# Minibinder design against alkyl hydroperoxide reductase C

The target was alkyl hydroperoxide reductase C from *Pedobacter antarcticus*.

Target sequence: MLGQNEKAPDFSLQSSDFNPVSLSDFKGRKNVVLLFYPADWSPVCGDEIAVFSAMKSIFDKEDTILLGISVDSMFCHKAYTDAHQVKFPLLADFHPNGAVAQSYGVFDEQTGYCKRALFLVDKQGLINWSYLSPDEINPGADGVLEAIGKLNKSNS

Starting binder sequence: GLLKDLVLRAAKEVGVEFKEFKLESDAEITIIIKRKDMAAFLERYFDLILEAEDQGEPGRRFGLRVQTRPASLDDVELRIVLDASKVRPRN

The two are predicted to dock like this:
Amino acid sequence: MLGQNEKAPDFSLQSSDFNPVSLSDFKGRKNVVLLFYPADWSPVCGDEIAVFSAMKSIFDKEDTILLGISVDSMFCHKAYTDAHQVKFPLLADFHPNGAVAQSYGVFDEQTGYCKRALFLVDKQGLINWSYLSPDEINPGADGVLEAIGKLNKSNS
Amino acid sequence: GLLKDLVLRAAKEVGVEFKEFKLESDAEITIIIKRKDMAAFLERYFDLILEAEDQGEPGRRFGLRVQTRPASLDDVELRIVLDASKVRPRN
Repeated sequence: MLGQNEKAPDFSLQSSDFNPVSLSDFKGRKNVVLLFYPADWSPVCGDEIAVFSAMKSIFDKEDTILLGISVDSMFCHKAYTDAHQVKFPLLADFHPNGAVAQSYGVFDEQTGYCKRALFLVDKQGLINWSYLSPDEINPGADGVLEAIGKLNKSNS
Repeated sequence: GLLKDLVLRAAKEVGVEFKEFKLESDAEITIIIKRKDMAAFLERYFDLILEAEDQGEPGRRFGLRVQTRPASLDDVELRIVLDASKVRPRN
């Protein structure tokens, strides 16, 4: 998986609102948290998405946006977003299957799903912090919030 | 303490019932709630956190942690940690 100070690979993916979203849209403007996860409708993934969605205002206050990424189609993401009132875009790494996850080193070749992982991308497009979660416990957002705090302190 | 007050207040304001509630310490609570209620509860809880930060010292930020794990198909366990003594960098 990619680590600190590596260039975050650019991408353009369809979102849950049926519009394309590119990582480069935010360069120079926002920090970006990328939430890679295996699949919509999984209880553990759903719980993680709900925590981050509830924290949206906290991330907004830190000049940071959230983007979720899984291999599900944009239609699956829209259905999930509508059913669960998700407050940030879910992006479809659908075709080629998991190509973006692979470029970040978080694609599981055995299952064909994204691994559960977090990346903090700074305004220069560099990975500031990353975390791979192999367990069933959702670690929450505290690691990434600490990283954002350090990042924003360094830029002030 | 502050964590218990904010958790109980968020639950009351959104009408969420605890299936389980364990005060681990003044800074840590474990609860079990219906999964369908988690989003509304957490959204209100984090809004209350932001309000409490705004009422404190300028630049004050609490240490926040919320971990989840399944309790059942329909229920979720939340481990909620709040460090009100910590000032997170904001500049």

All structures and binding effects described here came from computation, not from measurement.

## L64N/T68N

Both mutations fell in the binder's third strand, where L64 grazed target M55, I58 and D142, and T68 hydrogen-bonded to target N138, including backbone to backbone. The design scored far below the starting sequence, which remained the parent sequence. No reliable binding pose emerged, and the effects of the two asparagines could not be separated.

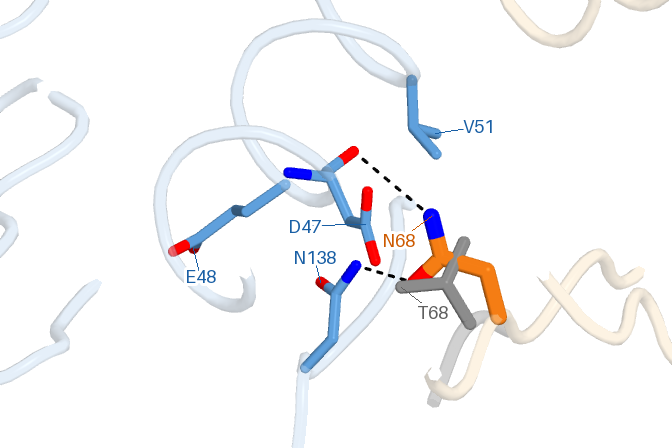
T68N near target D47, E48, V51 and N138, with the old side chain gray, the new one orange and target residues blue. Here and below, any dashes link polar atoms that lie close in one sampled model; the text counts only contacts that most of the models share.

## R35Y/F46H

In the binder's second helix, R35 formed a salt bridge with target D47, and F46 rested against target A54, M55 and I58. The calculation strongly disfavored the pair and could not place the binder with confidence. Removing a positive charge, making a hydrophobic contact more polar, or both could have been responsible.

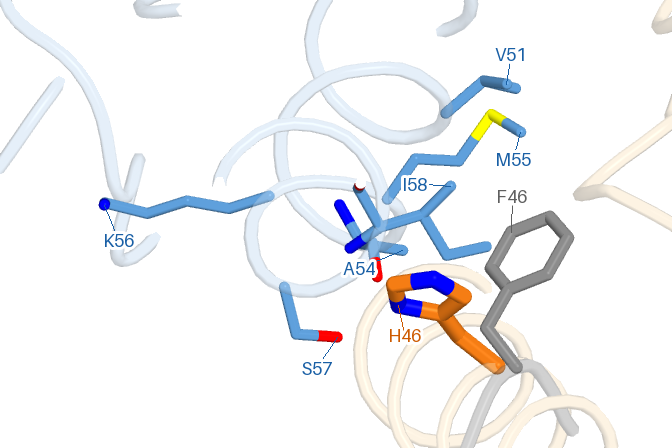
F46H, laid onto the earlier design's pose, near target V51, A54, M55 and I58.

## A39L/R60K

Binder A39, in the second helix, only brushed target A54, while the loop residue R60 had no steady target contact. This design was predicted to bind better and became the parent sequence.

L39 packed against target S53 and A54, whereas K60 still had no lasting partner. Binder M38 and E43 gained packing on target A50 and A54, respectively, and binder L64 gained a backbone hydrogen bond to target D142. A close approach of like charges, binder R61 and target K61, also disappeared. Leucine plausibly filled space that alanine left open, although neither mutation was tested alone.

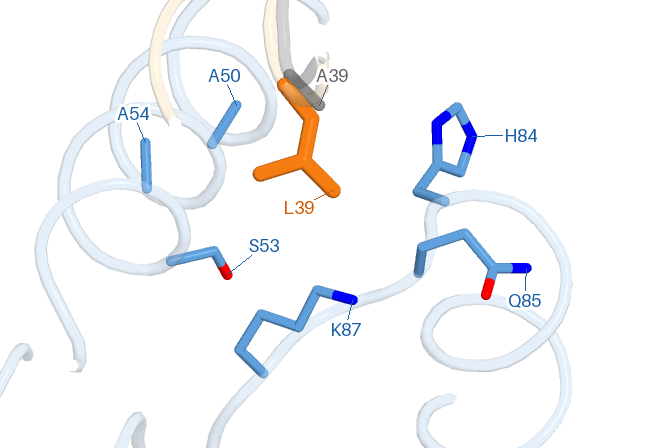
A39L near target A50, S53, A54 and Q85.

## V76F

V76, in the binder's fourth strand, lay against target D47. Phenylalanine here ranked worse. It made no steady target contact, and the binder lost R35 packing on target D47, Q67 packing on target P139, and the L64 hydrogen bond. The larger ring may have shifted how the binder sat.

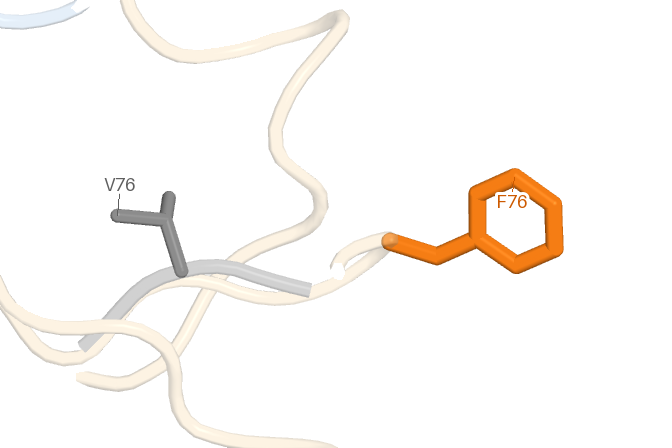
V76F, with the old binder laid onto the new pose and no target residue close enough to draw.

## T68A

In the parent sequence, binder T68 packed against target D47 as well as hydrogen-bonding to target N138. The mutation to alanine was predicted to be deleterious. A68 kept a backbone hydrogen bond to N138 but lost the D47 packing, suggesting that threonine's hydroxyl and modest bulk were useful here.

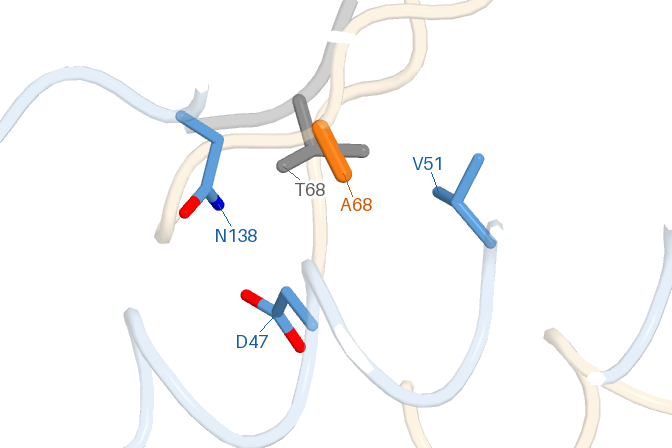
T68A near target D47, V51 and N138.

## T68I

Isoleucine kept the branched shape of binder T68 beside target D47 and N138, but removed its hydroxyl. The design ranked far worse. I68 packed against target D47 and V51 yet made no hydrogen bond to N138, so added hydrophobic contact apparently could not replace the polar attachment.

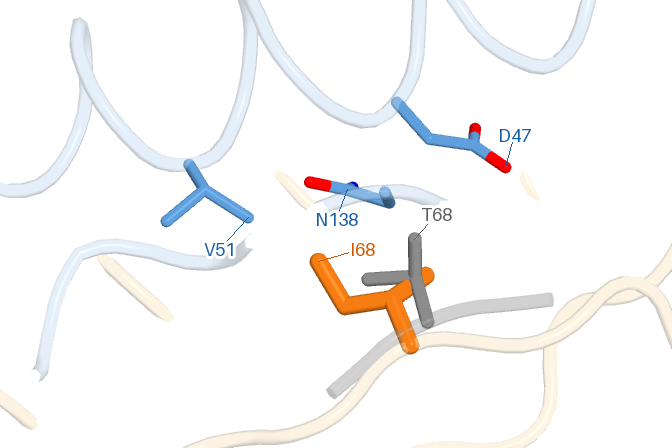
T68I near target D47, V51 and N138.

## F46H/E53K

Binder F46 covered target A54, M55 and I58, while E53, farther along the second helix, had no stable contact. Together the mutations were predicted to bind much worse. H46 touched the same residues and added a hydrogen bond to the target A54 backbone, K53 stayed free, and binder L64 lost its hydrogen bond. Polar histidine probably suited this hydrophobic patch poorly, though the charge reversal could also have contributed.

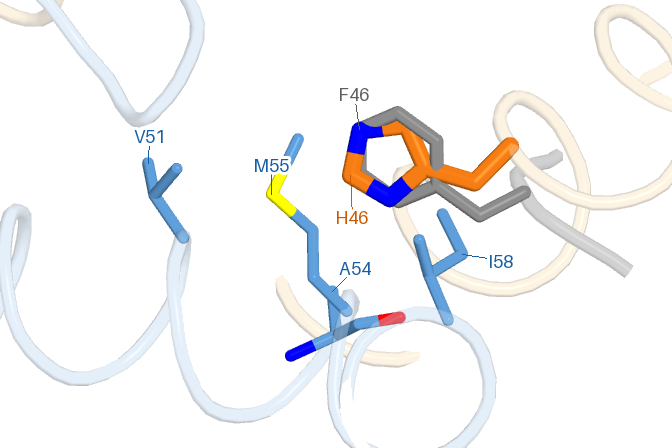
F46H near target V51, A54, M55 and I58.

## L42F

L42, in the binder's second helix, sat against target V51. With phenylalanine there, the design scored below the parent sequence. F42 still contacted V51, as binder V66 now did, but binder Q67 left target P139 and binder R61 approached the like-charged target K61. Accommodating the ring may have disturbed the fit elsewhere.

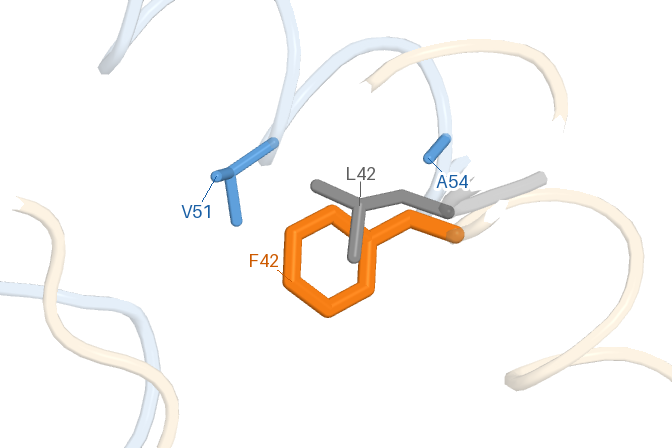
L42F near target V51 and A54.

## L42D/E43D

Beside the contact between binder L42 and target V51, binder E43 touched target A54 and formed a salt bridge with target K87. The two aspartates were strongly disfavored, and no dependable pose was found. Burying a charge against valine was a likely cost, and the shorter acid at position 43 may have added to it.

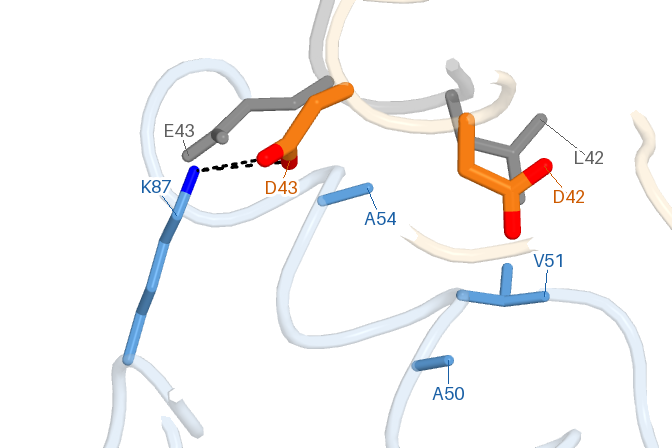
L42D/E43D near target A50, V51, A54 and K87.

## D54R

Binder D54, in the second helix, had paired with target K61 in the starting design but had no steady contact in the parent sequence. Reversing its charge was predicted to be neutral, and the mutation was not kept. R54 found no partner either, which probably explained the tolerance.

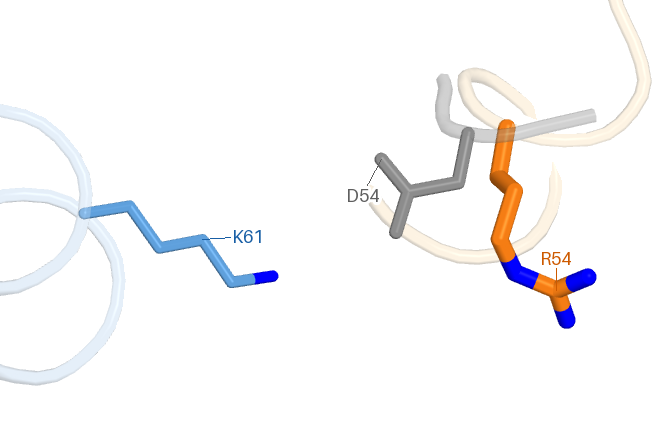
D54R near target K61.

## L64P

The backbone of binder L64 hydrogen-bonded to target D142. The proline design was predicted to bind worse. P64 only skimmed target I58, D142 and L145, and binder R61 again neared target K61. Proline lacks a backbone NH and fits strands poorly, either of which could have mattered.

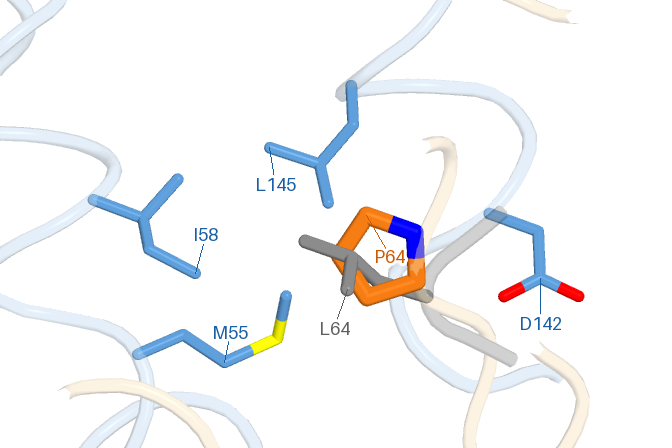
L64P near target M55, I58, D142 and L145.

## T68K

This mutation replaced binder T68, the partner of target D47 and N138, with a long, positive side chain. It scored far below the parent sequence. K68 lay against D47 without forming a salt bridge, the N138 hydrogen bonds vanished, and binder P70 came off target V44, among other rearrangements. As with alanine and isoleucine, the site seemed to prefer threonine's compact, polar side chain.

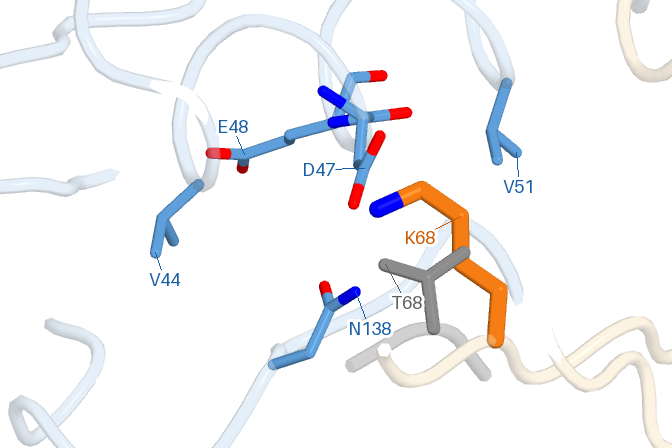
T68K near target V44, D47, E48 and N138.

## L39I/D47E

Binder L39 contacted target S53 and A54, while the binder's own D47, also in the second helix, had no persistent contact. The design ranked about level with the parent sequence and was not carried forward. I39 packed against target A50 instead, and E47 remained unengaged. One small packing contact apparently substituted for another.

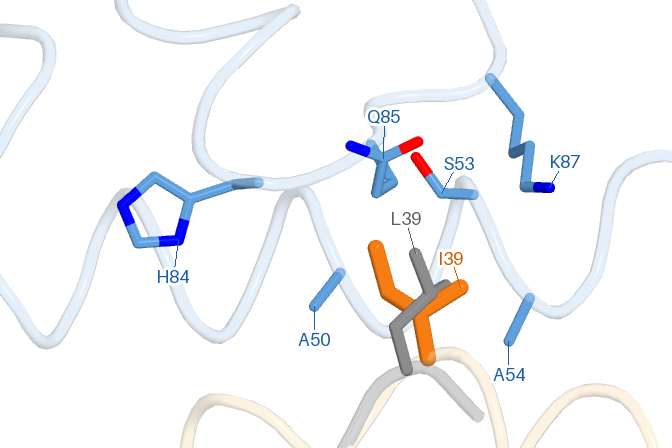
L39I near target A50, S53 and A54.

## D47G

Binder D47, with no regular target partner, was next changed to glycine. The calculation was essentially indifferent, and the parent sequence stayed. G47 made no steady contact either, consistent with this side chain contributing little to the interface.

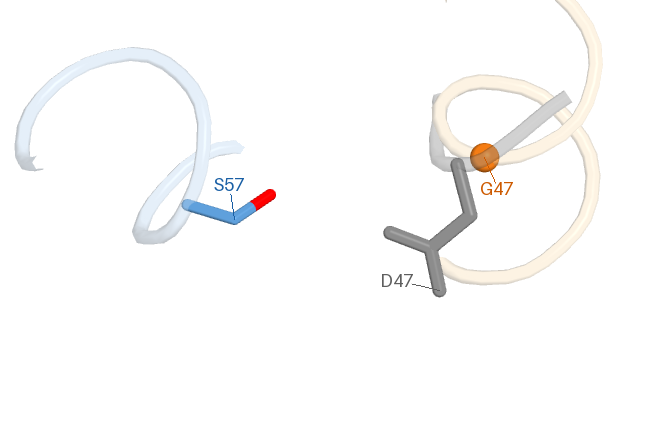
Binder D47G near target S57.

## Q67R

Q67, in the binder's third strand, leaned on target P139. Arginine was predicted to be beneficial, and this design became the parent sequence. R67 formed a salt bridge with target D142, which binder R65 also engaged. The added charge pairing apparently outweighed the loss of two backbone interactions, from binder L64 to target D142 and from binder T68 to target N138.

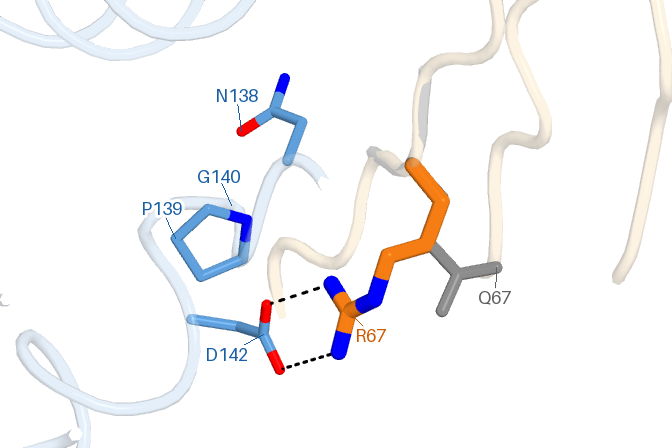
Q67R near target N138, P139, G140 and D142.

## E43F

In the new parent sequence, binder E43 packed against target A54. Phenylalanine ranked far worse. F43 kept that contact, binder R61 gained a salt bridge with target E62, and binder P89 left target G149. These contacts did not explain so large a drop.

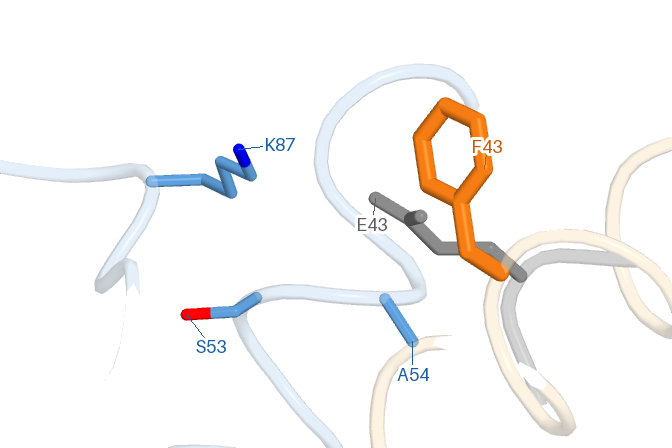
E43F near target S53, A54 and K87.

## K86Q

K86, in a binder loop, formed a salt bridge with target E146. The glutamine design scored about the same and was not retained. Q86 had no lasting target contact, while binder L64 gained packing on target I58. The salt bridge may have been worth little, or the new packing may have offset its loss.

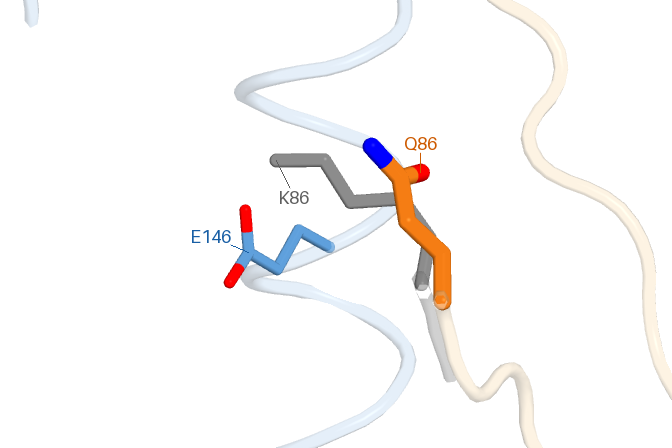
K86Q near target E146.

## R35L/L42I

Binder R35 paired with target D47, and binder L42 rested on target V51. The double mutation was predicted to be strongly deleterious and gave no trustworthy pose. Both designs that removed R35 behaved this way, hinting that its salt bridge mattered, but each carried a second interface mutation.

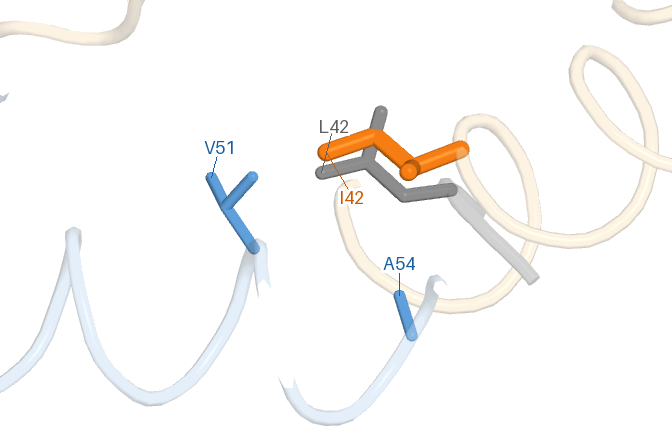
L42I near target V51 and A54.

## The final design: A39L/R60K/Q67R

The best design carried A39L/R60K/Q67R. It ranked far better than the starting sequence, and its interface was predicted with confidence.

Final binder sequence: GLLKDLVLRAAKEVGVEFKEFKLESDAEITIIIKRKDMLAFLERYFDLILEAEDQGEPGKRFGLRVRTRPASLDDVELRIVLDASKVRPRN

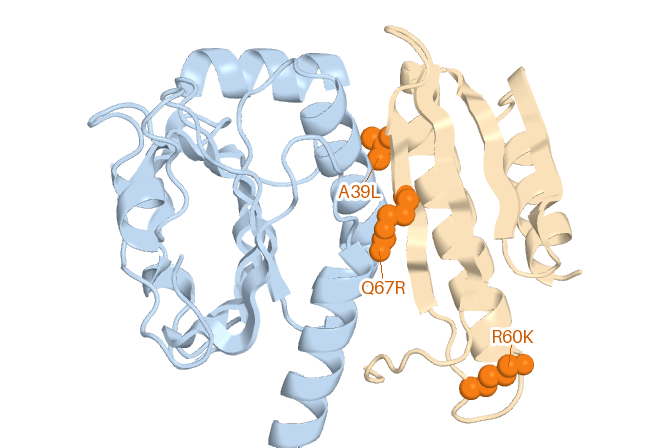
The final complex, with the target pale blue, the binder pale orange and side chains that differ from the start as orange spheres.

## What the predictions favored

Along the binder's second helix, the predictions favored hydrophobic side chains against the target surface from A50 to I58: leucine at 42, phenylalanine at 46, and leucine or perhaps isoleucine at 39, flanked by binder M38 and L50.

Around that patch, they favored specific polar partners. Binder R35 met target D47, binder R65 and R67 met target D142, and binder T68 hydrogen-bonded to target N138. Binder positions 47, 54 and 86 tolerated the mutations tried.

The calculations argued against replacing binder T68, placing phenylalanine at 42, 43 or 76, or putting proline at 64. With less certainty, because the evidence came from paired mutations, they also disfavored removing R35 or introducing polar or charged side chains at 42 and 46.